The target was PqqD, coenzyme PQQ synthesis protein D, from Pseudonocardiaceae.

Target sequence: MRVRDDMSAVHTEYGVVLLDETRGRYWKLSATAGIVLDALRDGGTEADAVAELTNRFAVDEQRAHRDVRALVTRFGELGVVQA

Starting nanobody, numbered sequentially along the chain: QVQLVESGGGLVQAGGSLRLSCAASGRTSGVVMMGWFRQAPGKEREIVGAIFRVGGRTYYADSVRGRVTISRDYAQNTVYLQMNSLKPEDTAVYYCAAIKMSPTDTEDISGGDDYWGQGTQVTVSS

Co-folded model of the target and the binder:
């Protein structure tokens, strides 16, 4: 699973704007979602994203794992990631 | 609430230039991006380009890259789209859009464009 090549992520003060260059759409991502997106975009796995969340926030691994799973599922539904 | 008003559309000869303006008013403090979209007859709406408030970073679609420039007047809260070397294929209704984000948003992912103008027609004659 990886982020599609035609996605551009732009970090802002309040989170990330993710732009679908092919379809001309955008999504607004929280800081948490942006961290997960960046980890996957850099060739990382879900485990890498979990580690990044636990490093940056006061959340336990089980909570981070649940959050990453939900985000990855949502990214798939929106067509942001591909197999 | 953000109100967007586009202006500057019209009829122009192929090879010509046109400058569109988008004035934003209302509660604009959370606007992080303003962008230009267009829709030609019988086609889906497509992004033309965008400008971000922080850093002034810009994005341009491949179909217009090198022919358009987006700039912003922060004092007037206005975004411009300068279009050069216009082609008949650029004929469309051009819409300004604004994306607003808030530190109190609880959603991790949200979609849709927050605010849209009414659109301004650009017609490029051959």
């Amino acid at each position: 699973m990886r982020v599609r090549d035609d996605m551009s992520a732009v970090h802002t003060e309040y989170g990330v704007v993710l732009l679908d260059e092919t379809r001309g759409r955008y999504w607004k991502l929280s800081a948490t979602a942006g961290i997960v997106l960046d980890a996957l975009r850099d060739g990382g796995t879900e485990a890498d994203a979990v580690a990044e969340l636990t490093n940056r926030f006061a959340v336990d691994e089980q909570r981070a794992h649940r959050d990453v799973r939900a985000l990855v599922t949502r990214f798939g539904e929106l067509g942001v990631v591909q197999a | 609430q953000v109100q967007l008003v586009e202006s500057g559309g019209g009829l122009v000869q192929a090879g010509g230039s046109l400058r569109l303006s988008c004035a934003a008013s209302g509660r604009t403090s959370g606007v992080v991006m303003m962008g230009w979209f267009r829709q030609a007859p019988g086609k889906e709406r497509e992004i033309v380009g965008a400008i971000f408030r922080v850093g002034g970073r810009t994005y341009y679609a491949d179909s217009v890259r090198g022919r358009v420039t987006i700039s912003r007047d922060y004092a007037q809260n206005t975004v411009y789209l300068q279009m050069n070397s216009l082609k008949p294929e650029d004929t469309a209704v051009y819409y300004c859009a604004a994306i607003k984000m808030s530190p109190t948003d609880t959603e991790d992912i949200s979609g849709g464009d927050d605010y849209w103008g009414q659109g301004t027609q650009v017609t490029v004659s051959s």

All structures and binding effects described here were computed, and none was measured.

## Mutant 1: position 107

Swapping the nanobody's glutamate 107 to threonine, in CDR3, lowered predicted affinity relative to the starting design, the first baseline. Either residue only grazed the target's Ser30. The nanobody's Asp108 stopped packing against that serine, so the cost may have been indirect.

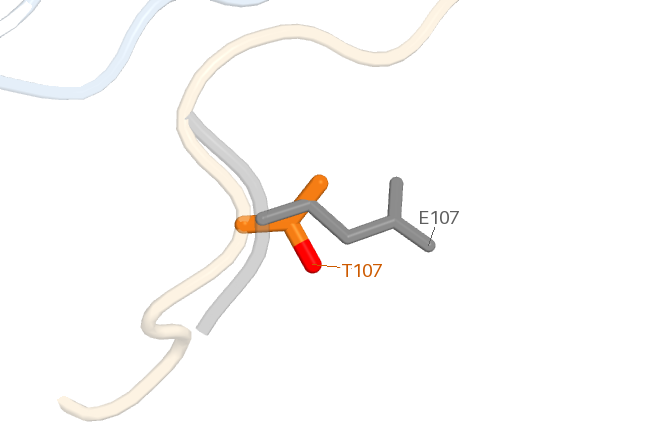
Glutamate 107 to threonine, with no target residue near enough to draw; close-ups show old side chains gray, new ones orange and target residues blue. These views use one predicted model apiece and draw its polar contacts as dashes; the text counts only contacts that most of the models share.

## Mutant 2: position 108

Aspartate 108 to tyrosine was computed to be unfavorable. Aspartate had hydrogen-bonded to the target's Ser30 through both backbone and side chain. Tyrosine kept the backbone bond and reached the target's Thr32, Ala33 and Asp67, but these gains apparently could not replace the short polar contact.

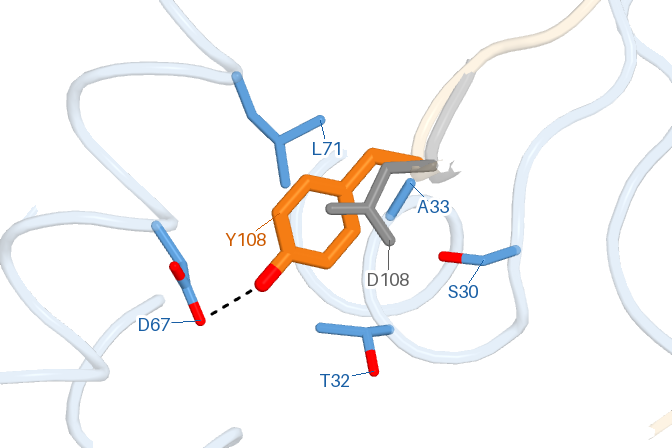
Aspartate 108 to tyrosine, with target Ser30, Thr32, Ala33, Asp67 and Leu71.

## Mutant 3: positions 108 and 110

With aspartate 108 to serine and serine 110 to threonine, predicted affinity decreased. Both positions kept their backbone bonds, but the new Ser108 lacked aspartate's side-chain bond to target Ser30 and its packing against target Leu71, the likelier source of the loss.

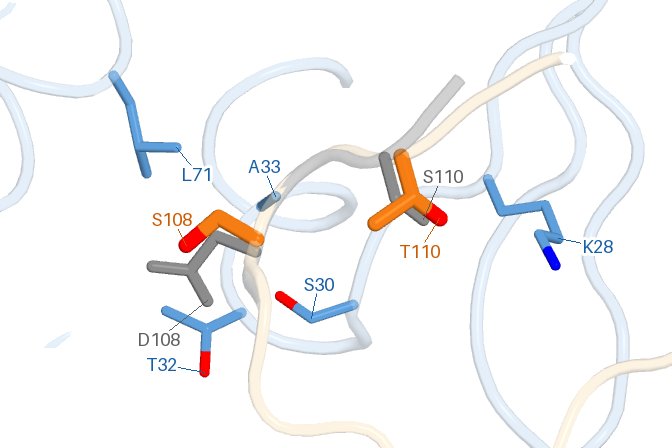
Aspartate 108 to serine and serine 110 to threonine, with target Lys28, Ser30 and Leu71.

## Mutant 4: positions 110 and 111

Serine 110 to threonine, paired with glycine 111 to glutamate, increased predicted affinity. Threonine added packing against the target's Lys28. Where glycine had offered little, glutamate formed a salt bridge with target Arg25 and lay against Trp27. Neither swap was tested alone, and both entered the baseline.

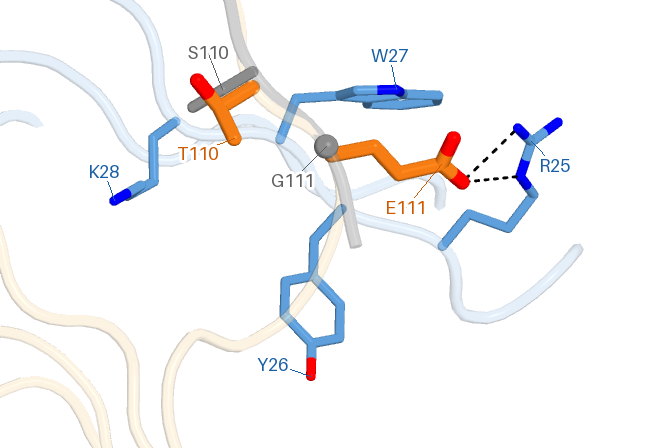
Serine 110 to threonine and glycine 111 to glutamate, with target Arg25, Trp27 and Lys28.

## Mutant 5: positions 108 and 111

A mutant combining aspartate 108 to tyrosine with glutamate 111 to tyrosine was predicted to bind more weakly. Tyr108 again gave up the side-chain bond to target Ser30. Tyr111 hydrogen-bonded to target Arg74 but, being uncharged, could not maintain the salt bridge to Arg25.

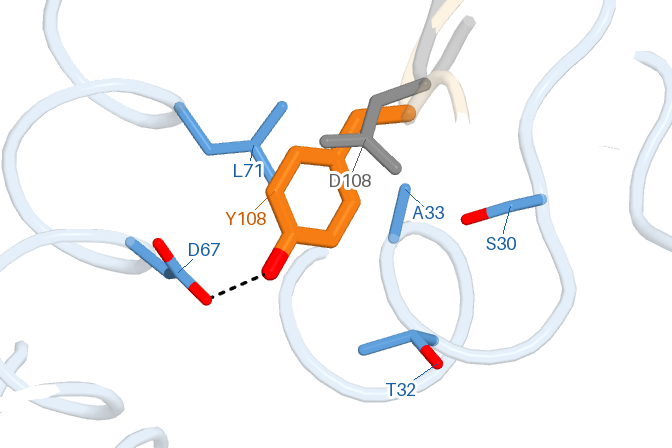
Aspartate 108 to tyrosine, with target Ser30, Thr32, Asp67 and Leu71.

## Mutant 6: position 109

Predicted affinity was far lower after swapping isoleucine 109 to histidine. Isoleucine had nestled among the target's Trp27, Leu29, Leu71, Arg74, Phe75 and Leu78, a largely hydrophobic patch joining strand and helix. The more polar histidine contacted only target Lys28, and the nanobody shifted, suggesting that isoleucine had been an anchor.

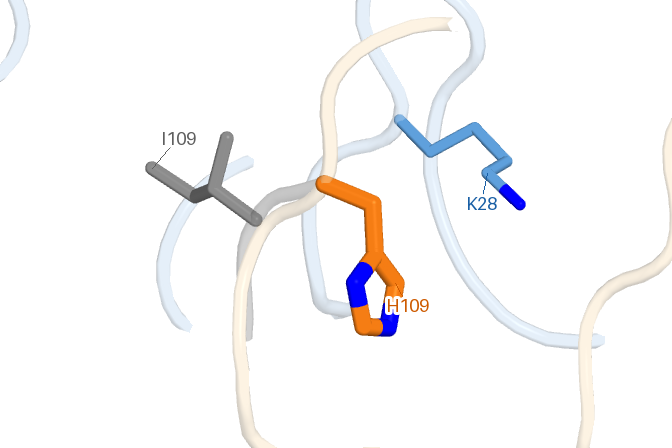
Isoleucine 109 to histidine, with target Lys28 and the old binder overlaid on the new pose.

## Mutant 7: position 112

Glycine 112 to leucine was computed to be strongly unfavorable. Leucine kept the backbone bond to target Tyr26 and added packing against Trp27 and Lys28, yet the nanobody's Asp113 lost its bond to that tyrosine. The loop may have needed glycine's small size or backbone freedom.

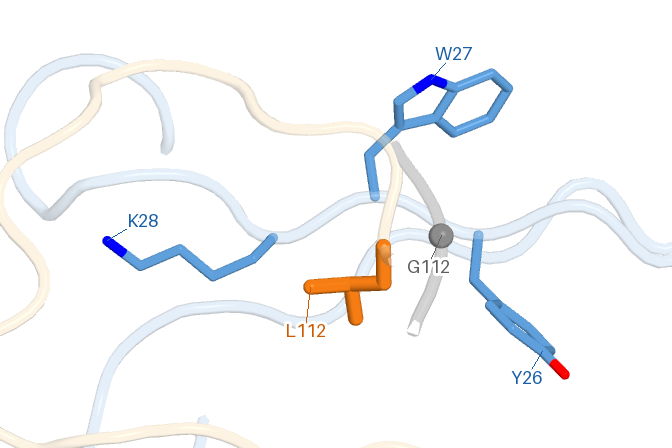
Glycine 112 to leucine, with target Tyr26, Trp27 and Lys28.

## Mutant 8: position 101

Swapping methionine 101 to phenylalanine gave higher predicted affinity. The ring retained methionine's contacts with target Tyr14, Gly15 and Lys28 and extended to Val16 and Val17, probably covering this nonpolar strand surface more fully. The nanobody's Asp105 also gained a salt bridge to target Lys28. This mutant became the baseline.

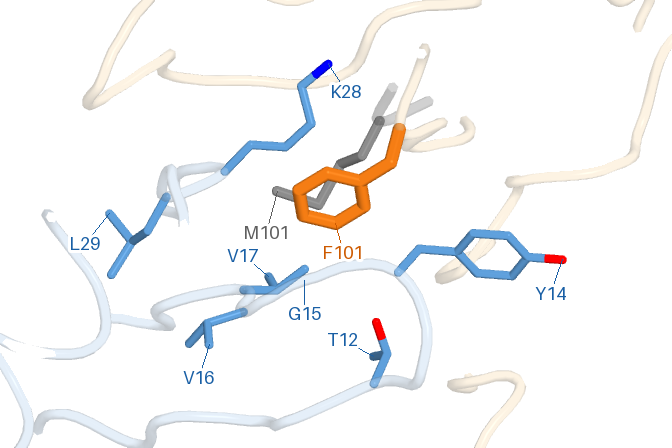
Methionine 101 to phenylalanine, with target Tyr14, Gly15, Val16, Val17 and Lys28.

## Mutant 9: position 110

Predicted affinity decreased with threonine 110 to tyrosine. Both residues bonded to and packed against target Lys28, so local contacts did not explain the result. Farther away, the nanobody's Val32, Arg53 and Val54 lost contacts with the target's stretch from Thr12 to Tyr14.

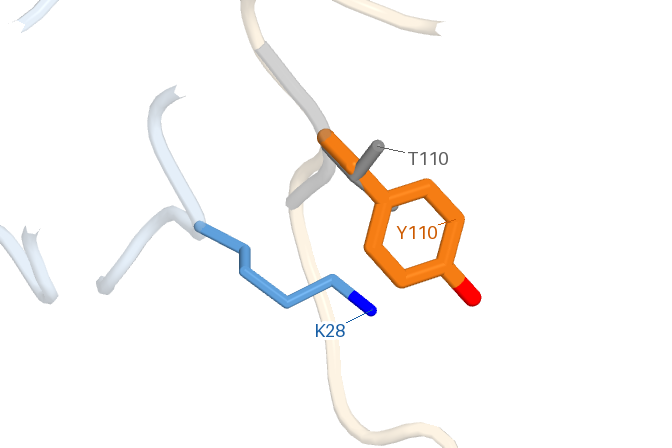
Threonine 110 to tyrosine, with target Lys28.

## Mutant 10: positions 99 and 113

The mutant carrying isoleucine 99 to valine and aspartate 113 to serine was predicted to bind more tightly. Valine still packed against target Tyr26 and Lys28 but no longer reached Val17, while serine preserved aspartate's hydrogen bond and packing with Tyr26. The contacts offered no clear reason for the gain. Both swaps joined the baseline.

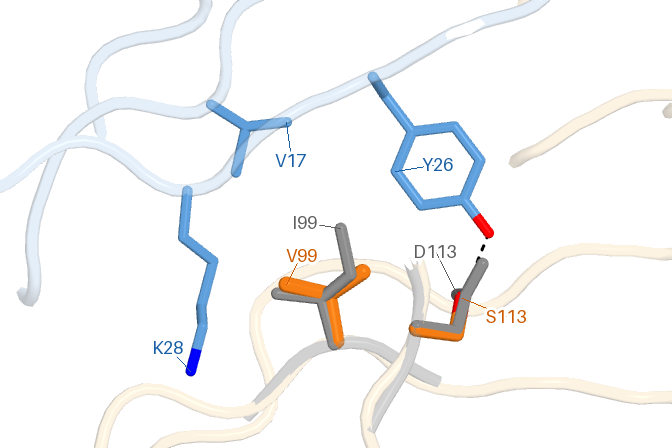
Isoleucine 99 to valine and aspartate 113 to serine, with target Val17, Tyr26 and Lys28.

## Mutant 11: position 108

Aspartate 108 to tryptophan lowered predicted affinity. The indole spread over the target's Thr32, Ala33, Leu53, Asp67 and Leu71 but made no side-chain bond to Ser30. As with tyrosine, broader coverage seemed a poor trade for that bond.

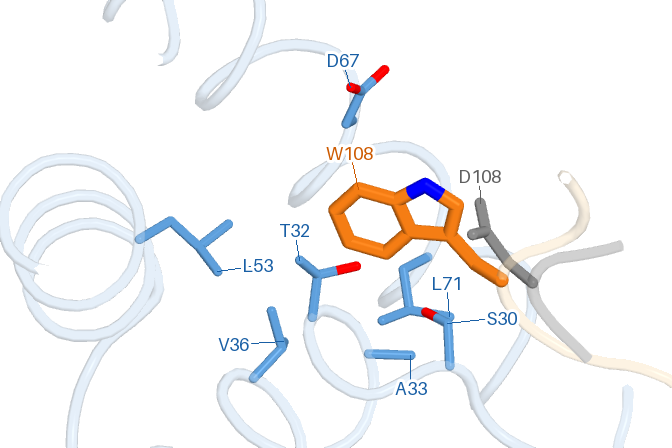
Aspartate 108 to tryptophan, with target Ser30, Thr32, Ala33, Leu53, Asp67 and Leu71.

## Mutant 12: positions 53 and 114

Together, arginine 53 to glutamine in CDR2 and aspartate 114 to serine in CDR3 sharply decreased predicted affinity. Arginine's hydrogen bond to target Tyr14 vanished, and glutamine found no lasting partner. Serine touched target Tyr26 but lacked the charge for aspartate's salt bridge to Lys28. Either loss could have dominated.

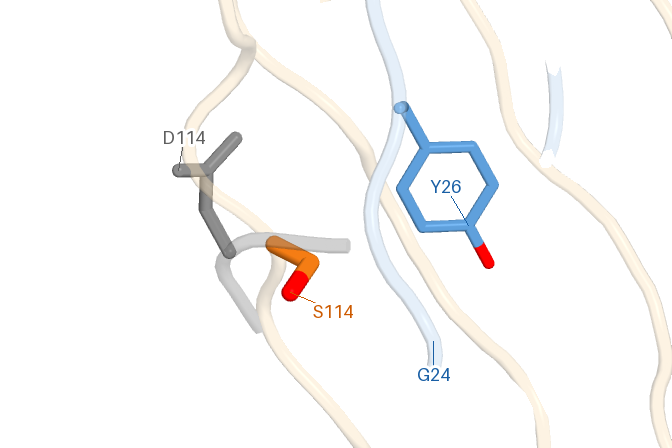
Aspartate 114 to serine, with target Gly24 and Tyr26 and the old binder overlaid on the new pose.

## Mutant 13: position 113

With serine 113 to lysine, the nanobody was predicted to bind much more weakly. Serine had hydrogen-bonded to and packed against target Tyr26, whereas lysine made no stable target contact. The site appeared to suit a short polar group, as both aspartate and serine had provided.

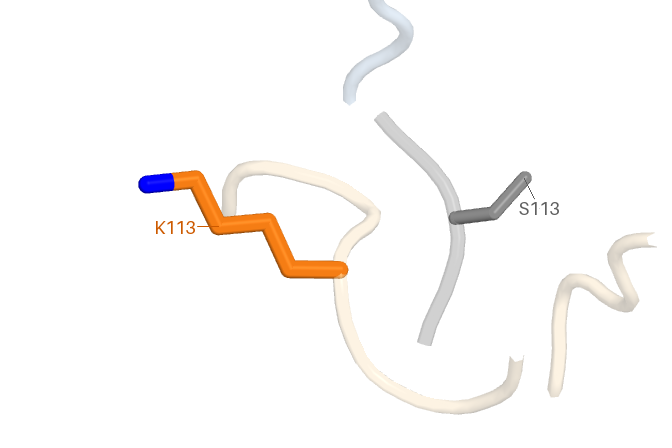
Serine 113 to lysine, with the old binder overlaid on the new pose and no target residue near enough to draw.

## Mutant 14: positions 30 and 57

Glycine 30 to leucine in CDR1, combined with arginine 57 to serine in CDR2, gave far lower predicted affinity. Leucine packed against target Tyr14, but the nanobody's Val32 stopped doing so. Serine, presumably too short, lost arginine's bond to target Ser8 and its packing against Val10.

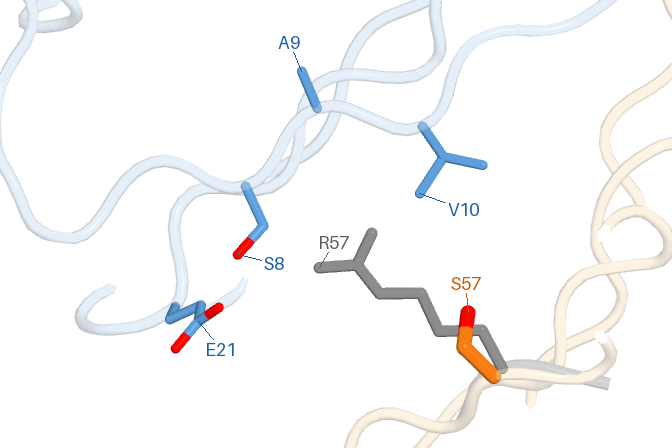
Arginine 57 to serine, with target Ser8 and Val10.

## Mutant 15: positions 30 and 108

The pairing of glycine 30 to isoleucine with aspartate 108 to glycine was computed to be highly unfavorable. Isoleucine gained no persistent contact, and the nanobody's Val32 again left target Tyr14. Gly108 retained only the backbone bond to target Ser30. Both swaps may have contributed.

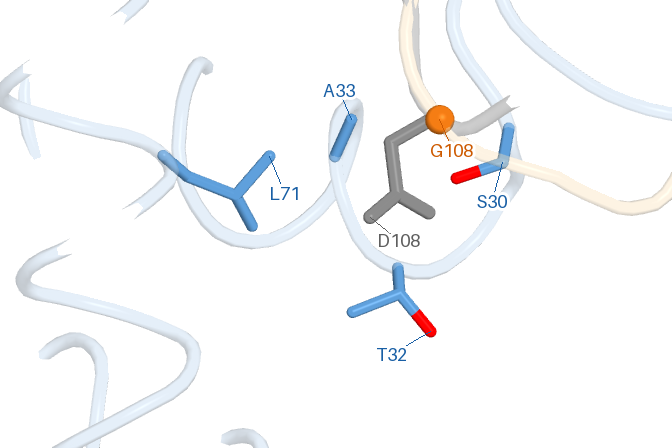
Aspartate 108 to glycine, with target Ser30 and Leu71.

## Mutant 16: positions 59 and 101

Predicted affinity was lower with tyrosine 59 to leucine and phenylalanine 101 to tyrosine. In CDR2, leucine lost the packing against target Leu19 and the bond to Glu21's backbone. Tyr101 hydrogen-bonded to the backbone of target Val16 and Leu29 but no longer packed against Val16 or Val17. The two effects could not be separated.

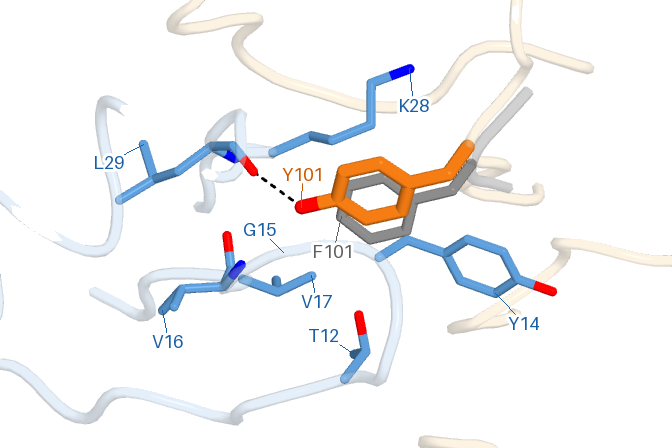
Phenylalanine 101 to tyrosine, with target Tyr14, Val16, Val17 and Leu29.

## Mutant 17: position 113

Serine 113 to phenylalanine caused a large decrease in predicted affinity. The ring packed against target Tyr26 but could not reproduce serine's hydrogen bond, and the nanobody's Val99 lost contact with that tyrosine. Like lysine, phenylalanine was probably too large here.

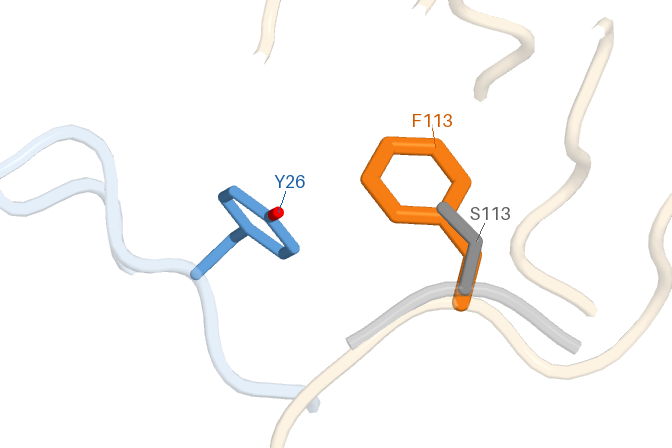
Serine 113 to phenylalanine, with target Tyr26.

## Mutant 18: positions 30 and 110

With glycine 30 to tryptophan and threonine 110 to arginine, the nanobody was predicted to bind more weakly. Tryptophan met target Tyr14 while the nanobody's Val32 lost it. Arginine kept the backbone bond to target Lys28 but placed a positive charge beside it, possibly adding repulsion.

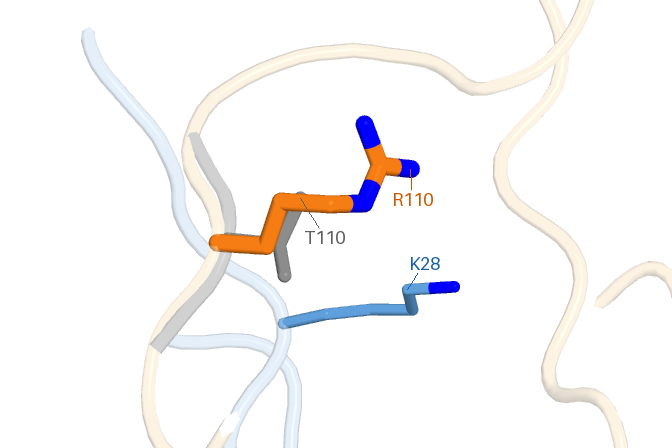
Threonine 110 to arginine, with target Lys28.

## Mutant 19: positions 100 and 101

Swapping lysine 100 to glycine and phenylalanine 101 to methionine greatly lowered predicted affinity. Glycine preserved the backbone bond to target Lys28, though it may have loosened the loop. Methionine touched target Thr12 but lost Val17, consistent with the earlier preference for phenylalanine.

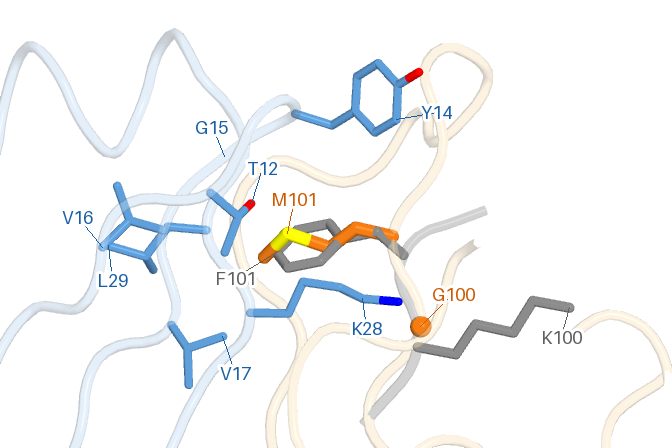
Lysine 100 to glycine and phenylalanine 101 to methionine, with target Thr12, Val17 and Lys28.

## What the predictions favored

Mutant 10 was the best design overall, predicted to bind far more tightly than the starting nanobody. It carried five CDR3 swaps, which gave Val99, Phe101, Thr110, Glu111 and Ser113.

Final sequence: QVQLVESGGGLVQAGGSLRLSCAASGRTSGVVMMGWFRQAPGKEREIVGAIFRVGGRTYYADSVRGRVTISRDYAQNTVYLQMNSLKPEDTAVYYCAAVKFSPTDTEDITEGSDYWGQGTQVTVSS

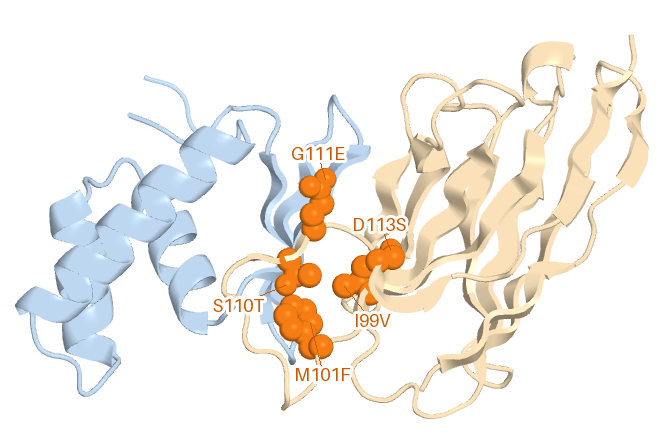
The final complex, with the target pale blue, the nanobody pale orange and side chains that differ from the start as orange spheres.

The predictions favored a CDR3 that laid its backbone along the target from Tyr26 to Ser30. Nanobody position 109 needed a hydrophobic side chain for the patch around target Leu29 and Phe75, and position 101 preferred a nonpolar ring against target Val16 and Val17. Aspartate suited position 108, glycine 112, and a short hydrogen-bonding residue 113.

Evidence from paired swaps was less direct, but supported acidic residues at nanobody positions 111 and 114, facing target Arg25 and Lys28. It also favored keeping CDR2's Arg53, Arg57 and Tyr59, which contacted target Tyr14, Ser8 and Glu21, respectively.

The predictions argued against histidine at nanobody position 109 and bulk at 108, 110, 112 or 113, and more tentatively against enlarging the nanobody's Gly30 or placing positive charge near target Lys28. Extra packing generally did not pay when it came at the expense of an existing hydrogen bond.